Side-chain swaps in a nanobody directed at Echinicola cytochrome c

The surface of Echinicola cytochrome c covered by the nanobody was made up of helical segments and an adjoining loop, and it mixed charged side chains with aromatic and aliphatic ones. The structures and changes in binding described here all came from computation, and none was measured. Residues were numbered sequentially along each chain, without an antibody numbering scheme.

Target sequence: MIKAALTTVLVFTYLGWGAISLPPQDDLKASIKRGEEVYKDFCITCHMPDGKGVEGTFPPLAGADFLLEKRKESIHAIKYGLSGKISVNGQTYNNTMTNLRLYDDEVADVMNYILNTWGNKSTKKVTEKEVKNIEEGKPTAK

Starting nanobody sequence: QVQLQESGGGLVQAGGSLRLSCAASGNISSFDILGWYRQAPGKEREFVAAIAWSGRAKYADSVKGRFTISRDNAKNTVYLQMNSLKPEDTAVYYCASITGLYWGQGTQVTVSS

Structure prediction before any mutation:
Amino acid sequence: MIKAALTTVLVFTYLGWGAISLPPQDDLKASIKRGEEVYKDFCITCHMPDGKGVEGTFPPLAGADFLLEKRKESIHAIKYGLSGKISVNGQTYNNTMTNLRLYDDEVADVMNYILNTWGNKSTKKVTEKEVKNIEEGKPTAK
Amino acid sequence: QVQLQESGGGLVQAGGSLRLSCAASGNISSFDILGWYRQAPGKEREFVAAIAWSGRAKYADSVKGRFTISRDNAKNTVYLQMNSLKPEDTAVYYCASITGLYWGQGTQVTVSS
């Protein structure tokens, strides 16, 4: 009956280290908030504060069929850049989106922001693991 | 028009440090993302680091943890602090915008064994 107190003290010591290593950092709301800062730093100059882009030049993200229907291609575009002709909401765009050198967690966070802002809604959170699994050169295989 | 001028290059022994500066002049925008690229003889130019106006930085894997990019927006100046230098860091270092629209003339960094 007396041995329970010693076990409790040791458990608190080890829980301190374990708790530091595994916070729930993948909460969608937190990811969206971090993604907003990534957007302001790297995306806003072209896609604008309202996500509407510039017609004929920079495609919209707000209500964009490409973004909402081509998730893997959208992640690939942010991760590796994008060039060549694409169609967004029935309009052709043929500009270049440069490789912005974002880390995989920043790609996931900004994807969650743009997928859940300006009336866009997505219940499936983009994770760092999903981003890591997107390989250069074959964005549409899945 | 934007003009970029690098300084601070030179010869240093392995394990040493250098600090590069890039002074920007002209119509620089708060949306311009400035950074450093390098080119060793016979090799393609490669990304080193970039920094947004907010101070958010990006690094190539080969320099992460050894190099630190920073900026002073009041002076329109970007810095690259290079620590723990290795002979493979020997290159001409260029200040540039991440879009490739503006490039400096380059500054030589040579790291001897």

In the starting model, the binder's CDR2 lay across the target's helical Asp41, Phe42 and Glu106 and reached the loop from Arg101 to Tyr103. CDR1 met target Phe42, Ile44 and Thr45, while CDR3 rested on Leu100. Each trial made one swap in the parent sequence, meaning the best design up to that point.

Trial 1, I33V in CDR1, gave a predicted gain. Binder Ile33 had rested against target Phe42, and valine, shorter by one carbon, kept that contact. Elsewhere, binder Tyr59 lost its backbone hydrogen bond to target Tyr103. The smaller side chain may have fitted more easily beside the ring, although the contacts did not explain the gain. This variant became the parent sequence.

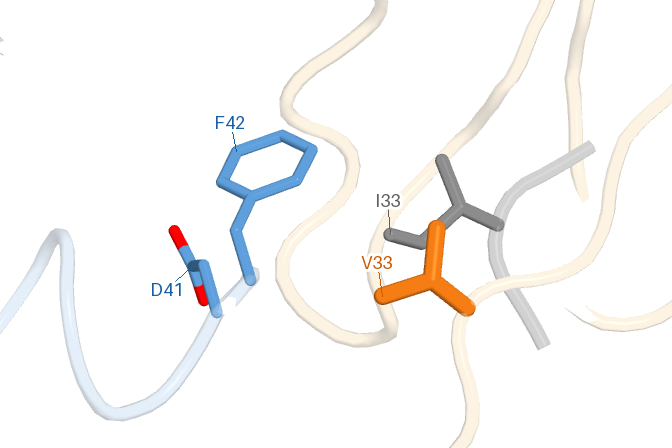
I33V near target Asp41 and Phe42, with the old side chain in gray, the new one in orange and target residues in blue. Only one of the repeated predictions is pictured each time, with dashes for its possible hydrogen bonds; the text counts only contacts that most of the models share.

In trial 2, V33S left predicted binding about level. Serine exchanged valine's nonpolar contact with target Phe42 for a hydrogen bond to the backbone of Asp41. Binder Ile98 and Thr99 came against target Phe42 and Thr45, respectively, while binder Lys58 lost touch with target Arg101. These changes appeared to cancel, and Val33 was kept.

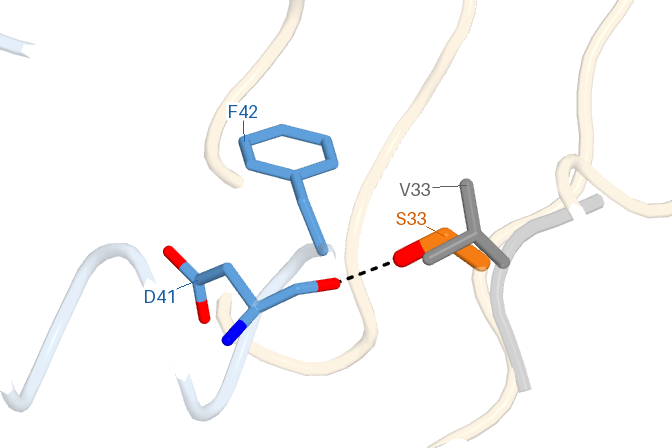
V33S beside target Asp41 and Phe42.

Trial 3 introduced T99K in CDR3 and outperformed the parent sequence in silico. Binder Thr99 had made no lasting contact, whereas the longer lysine formed a hydrogen bond to target Thr45. Backbone hydrogen bonds also appeared from binder Tyr59 to target Tyr103 and from binder Ile98 to target Thr98. Binder Phe31 shifted from target Ile44 to Thr45, and binder Lys58 left target Leu102. The added reach probably helped to settle CDR3 on the surface, and Lys99 was carried forward.

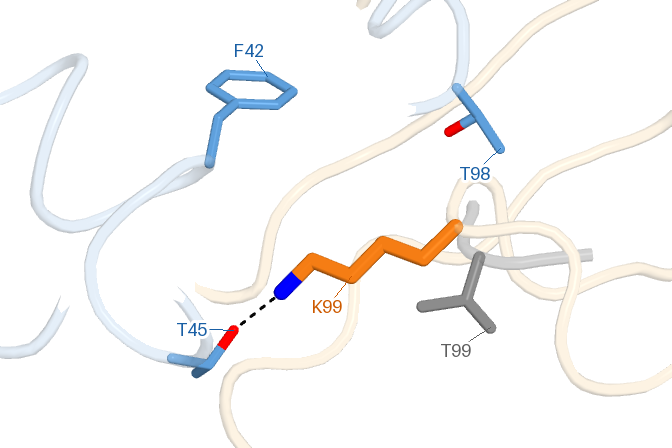
T99K near target Phe42, Thr45 and Thr98, with the old binder laid onto the new pose.

A large predicted loss followed S54D, in CDR2, in trial 4. The hydroxyl of binder Ser54 had been hydrogen-bonded to target Asp41, and the variant could not be placed reliably on the target. Aspartate presumably removed a donor and set one negative charge against another.

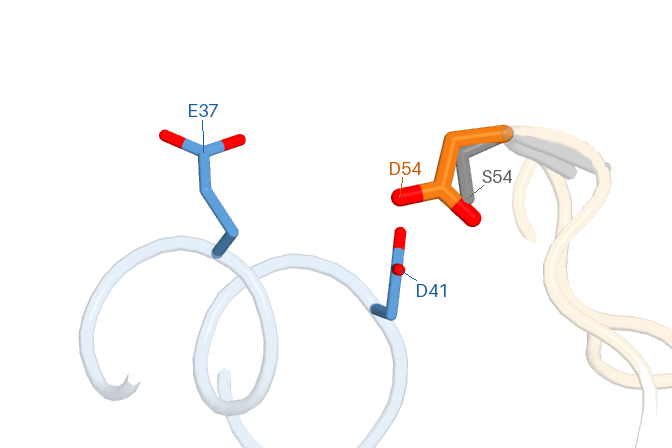
S54D near target Glu37 and Asp41, with the variant laid onto the earlier design's pose.

K58P, also in CDR2, underperformed severely in silico in trial 5. Binder Lys58 had lain against target Phe42, Arg101 and Tyr103 while forming a salt bridge with Glu106. With proline, no dependable arrangement of the complex emerged. Proline lacked both the reach and the charge of lysine and may also have strained the backbone.

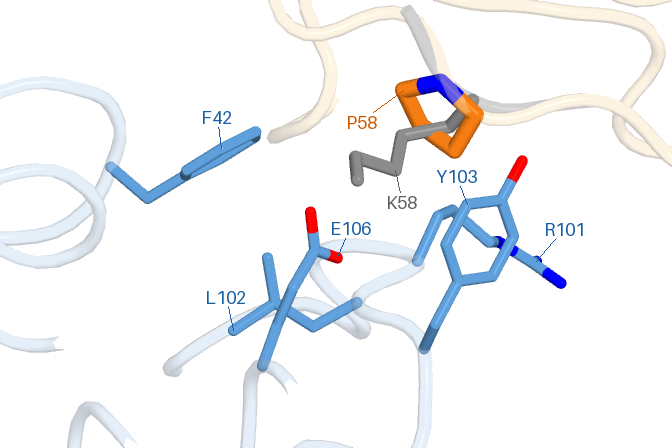
K58P among target Phe42, Arg101, Leu102, Tyr103 and Glu106, with the variant laid onto the earlier design's pose.

Trial 6 placed K58L at the same site and produced a large predicted loss. Again the model found no convincing way to seat the binder. Leucine offered nonpolar surface without proline's backbone restriction, but could not pair with target Glu106, which suggested that the charged tip of lysine mattered.

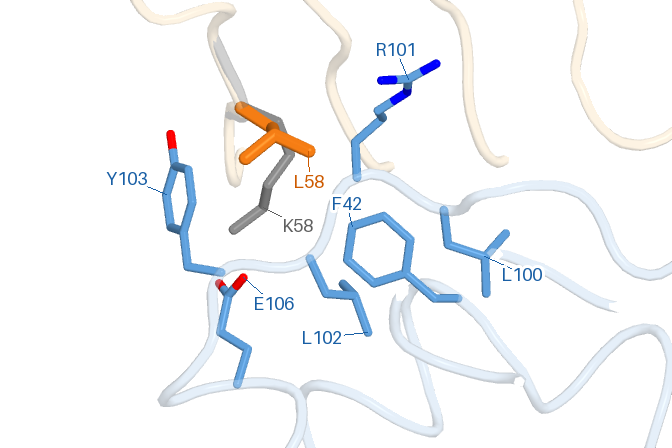
K58L near target Phe42, Leu100 to Tyr103 and Glu106, with the variant laid onto the earlier design's pose.

In trial 7, the CDR3 swap I98L underperformed in silico. Like isoleucine, binder Leu98 lay against target Leu100 and made a backbone hydrogen bond to target Thr98. The contacts therefore gave no explanation, though isoleucine's branching close to the backbone may have held the loop in a more suitable shape.

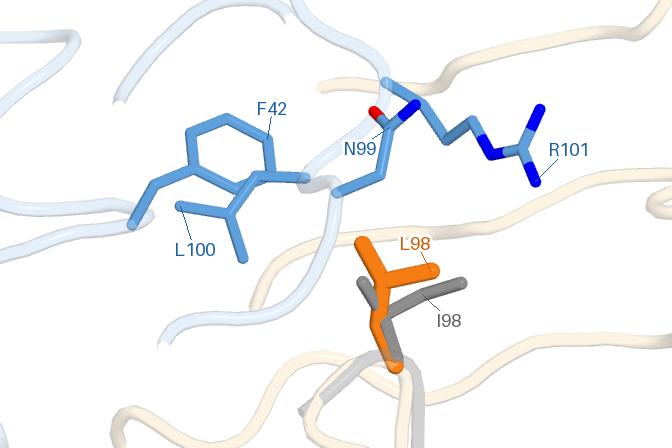
I98L beside target Phe42, Asn99, Leu100 and Arg101.

A57I, in CDR2, brought a predicted loss in trial 8. Alanine and isoleucine alike only grazed target Tyr103, so the extra bulk added no useful packing. In CDR1, binder Asp32 gained a hydrogen bond to target Thr45 as Phe31 lost contact with it. Any cost was probably indirect.

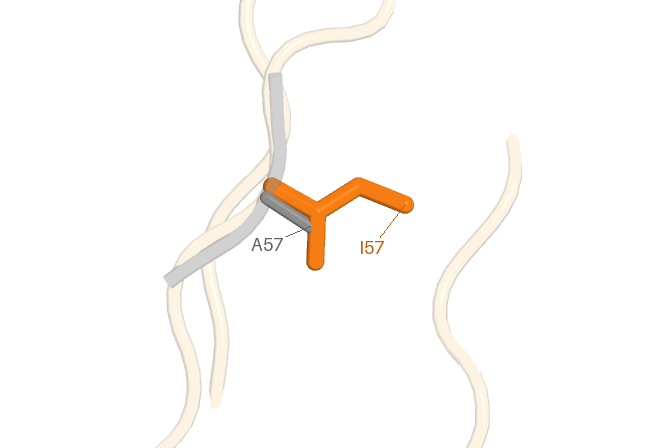
A57I, with no target residue close enough to be drawn.

Trial 9 tested V33P, and the result was a predicted loss. Proline still met target Phe42, but the backbone hydrogen bond between binder Ile98 and target Thr98 disappeared. Since serine had been tolerated here, the problem was more plausibly proline's constraint on the backbone than the removal of valine.

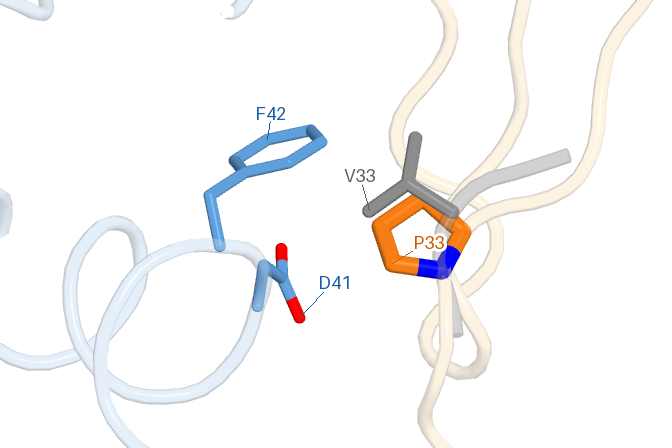
V33P beside target Asp41 and Phe42.

With K58F, trial 10 fell far below the parent sequence in silico. No trustworthy complex was obtained, even though an aromatic ring might in principle have suited target Phe42 and Tyr103. Like proline and leucine, phenylalanine could not replace the salt bridge to target Glu106, which strengthened the case for a positive charge.

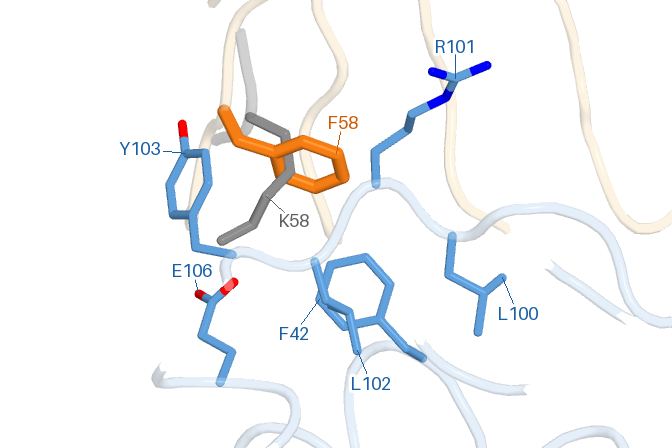
K58F near target Phe42, Leu100 to Tyr103 and Glu106, with the variant laid onto the earlier design's pose.

Trial 11, K99Y, made little difference to predicted binding. In place of lysine's hydrogen bond to target Thr45, tyrosine bonded to the backbone of Phe42 and leaned on Leu100. Binder Phe31 regained target Ile44, while binder Tyr59 lost its backbone bond to target Tyr103. Position 99 thus seemed to need a long hydrogen-bonding side chain more than a charge. Lys99 was retained.

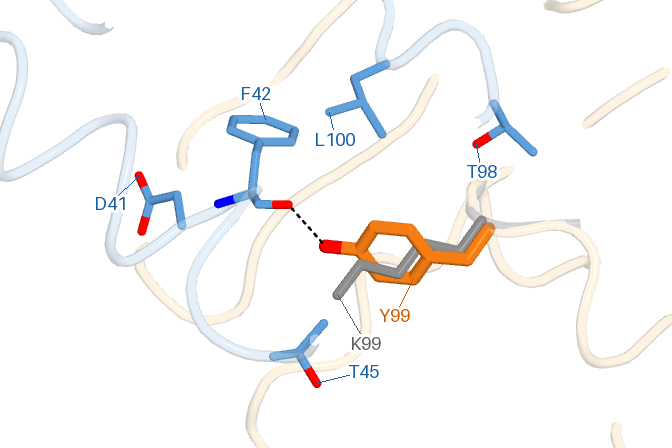
K99Y near target Asp41, Phe42, Thr45, Thr98 and Leu100.

In trial 12, R56W in CDR2 caused a steep predicted loss. Binder Arg56 had formed salt bridges with target Asp41 and Glu106 while lying against Phe42, and the tryptophan variant had no well-defined position on the target. A rigid, neutral ring system was probably a poor substitute between these acidic side chains.

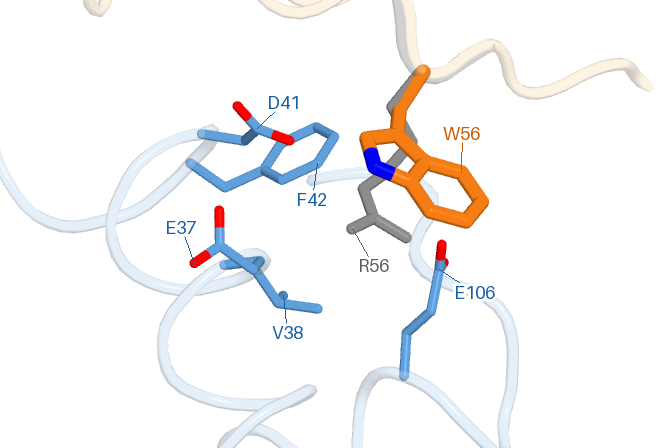
R56W near target Glu37, Val38, Asp41, Phe42 and Glu106, with the variant laid onto the earlier design's pose.

I98H underperformed by a wide margin in silico in trial 13. Histidine stayed against target Leu100 but lost the backbone hydrogen bond to target Thr98. The bonds from binder Lys99 to target Thr45 and from binder Tyr59 to target Tyr103 also vanished, and binder Lys58 moved from target Tyr103 to Leu102. The flat, polar ring appeared to unsettle the interface well beyond CDR3.

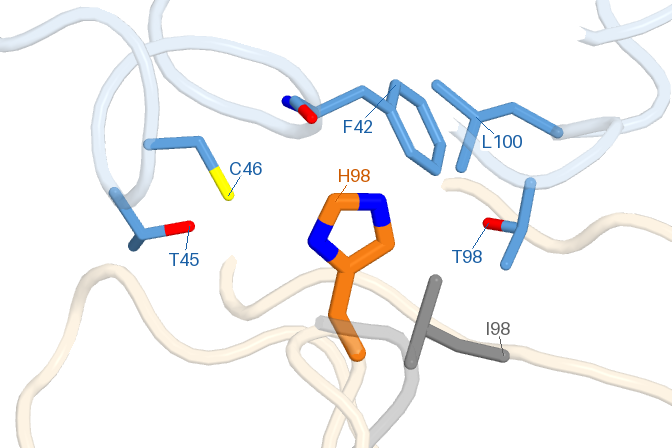
I98H near target Phe42, Thr45, Cys46, Thr98 and Leu100, with the old binder laid onto the new pose.

Trial 14, S54G, led to a large predicted loss. Glycine gave up serine's hydrogen bond to target Asp41 and made no stable contact of its own. New contacts from binder Lys58 to target Leu102 and from binder Lys99 to target Cys46 did not compensate. Because glycine added no charge, repulsion could not account for both results at this position, and the missing hydroxyl was the likely common cause.

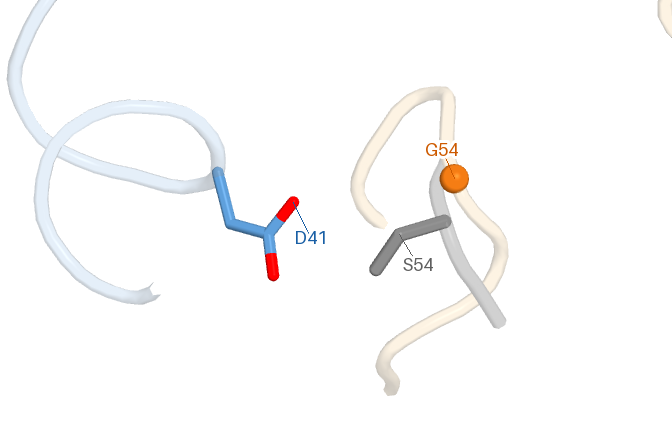
S54G beside target Asp41.

For K58R, trial 15 returned a predicted gain. Arginine preserved lysine's contacts with target Phe42, Arg101 and Tyr103 and the salt bridge with Glu106, and added a hydrogen bond to the backbone of Arg101. Its broad guanidinium group evidently could serve both the acidic side chain and the neighboring loop. The variant became the parent sequence.

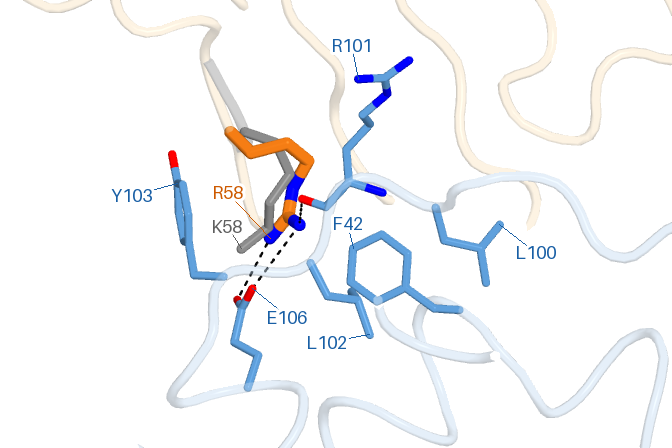
K58R among target Phe42, Leu100 to Tyr103 and Glu106.

In trial 16, W53Y in CDR2 performed about as well as the parent sequence in silico. Neither aromatic side chain engaged the target consistently, which probably explained the lack of effect. Binder Trp53 was kept.

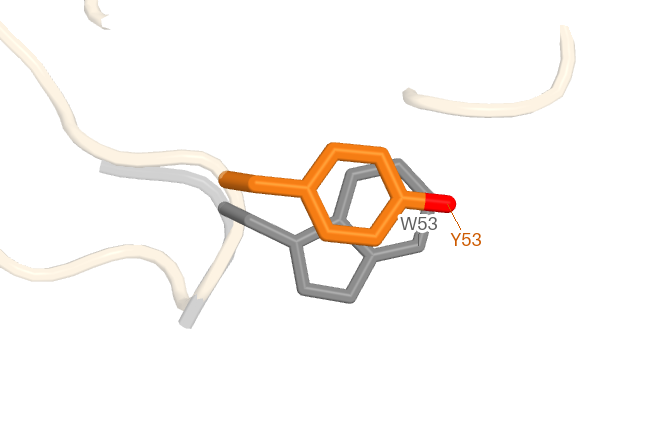
W53Y, with no target residue close enough to be drawn.

The best design overall was I33V/K58R/T99K, which far outperformed the starting nanobody in silico and had a confidently modelled interface.

Final nanobody sequence: QVQLQESGGGLVQAGGSLRLSCAASGNISSFDVLGWYRQAPGKEREFVAAIAWSGRARYADSVKGRFTISRDNAKNTVYLQMNSLKPEDTAVYYCASIKGLYWGQGTQVTVSS

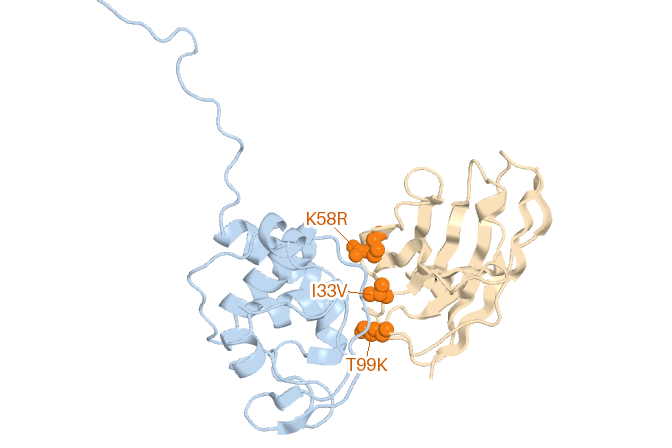
The whole final complex, with the target in pale blue, the binder in pale orange and the side chains changed by I33V/K58R/T99K as orange spheres.

Taken together, the predictions favored a binder that surrounded target Phe42 while satisfying the acidic Asp41 and Glu106. CDR2 carried most of this interface, through a small hydrogen-bond donor at binder position 54 and long, positively charged side chains at 56 and 58, with arginine preferred over lysine at 58. Binder position 33 suited a small residue such as valine or serine, position 98 suited isoleucine, and position 99 suited a long donor such as lysine or tyrosine. The changes to avoid, according to the models, were loss of the hydroxyl at 54, nonpolar replacements at 56 or 58, proline at 33, added bulk at 57, and leucine or especially histidine at 98.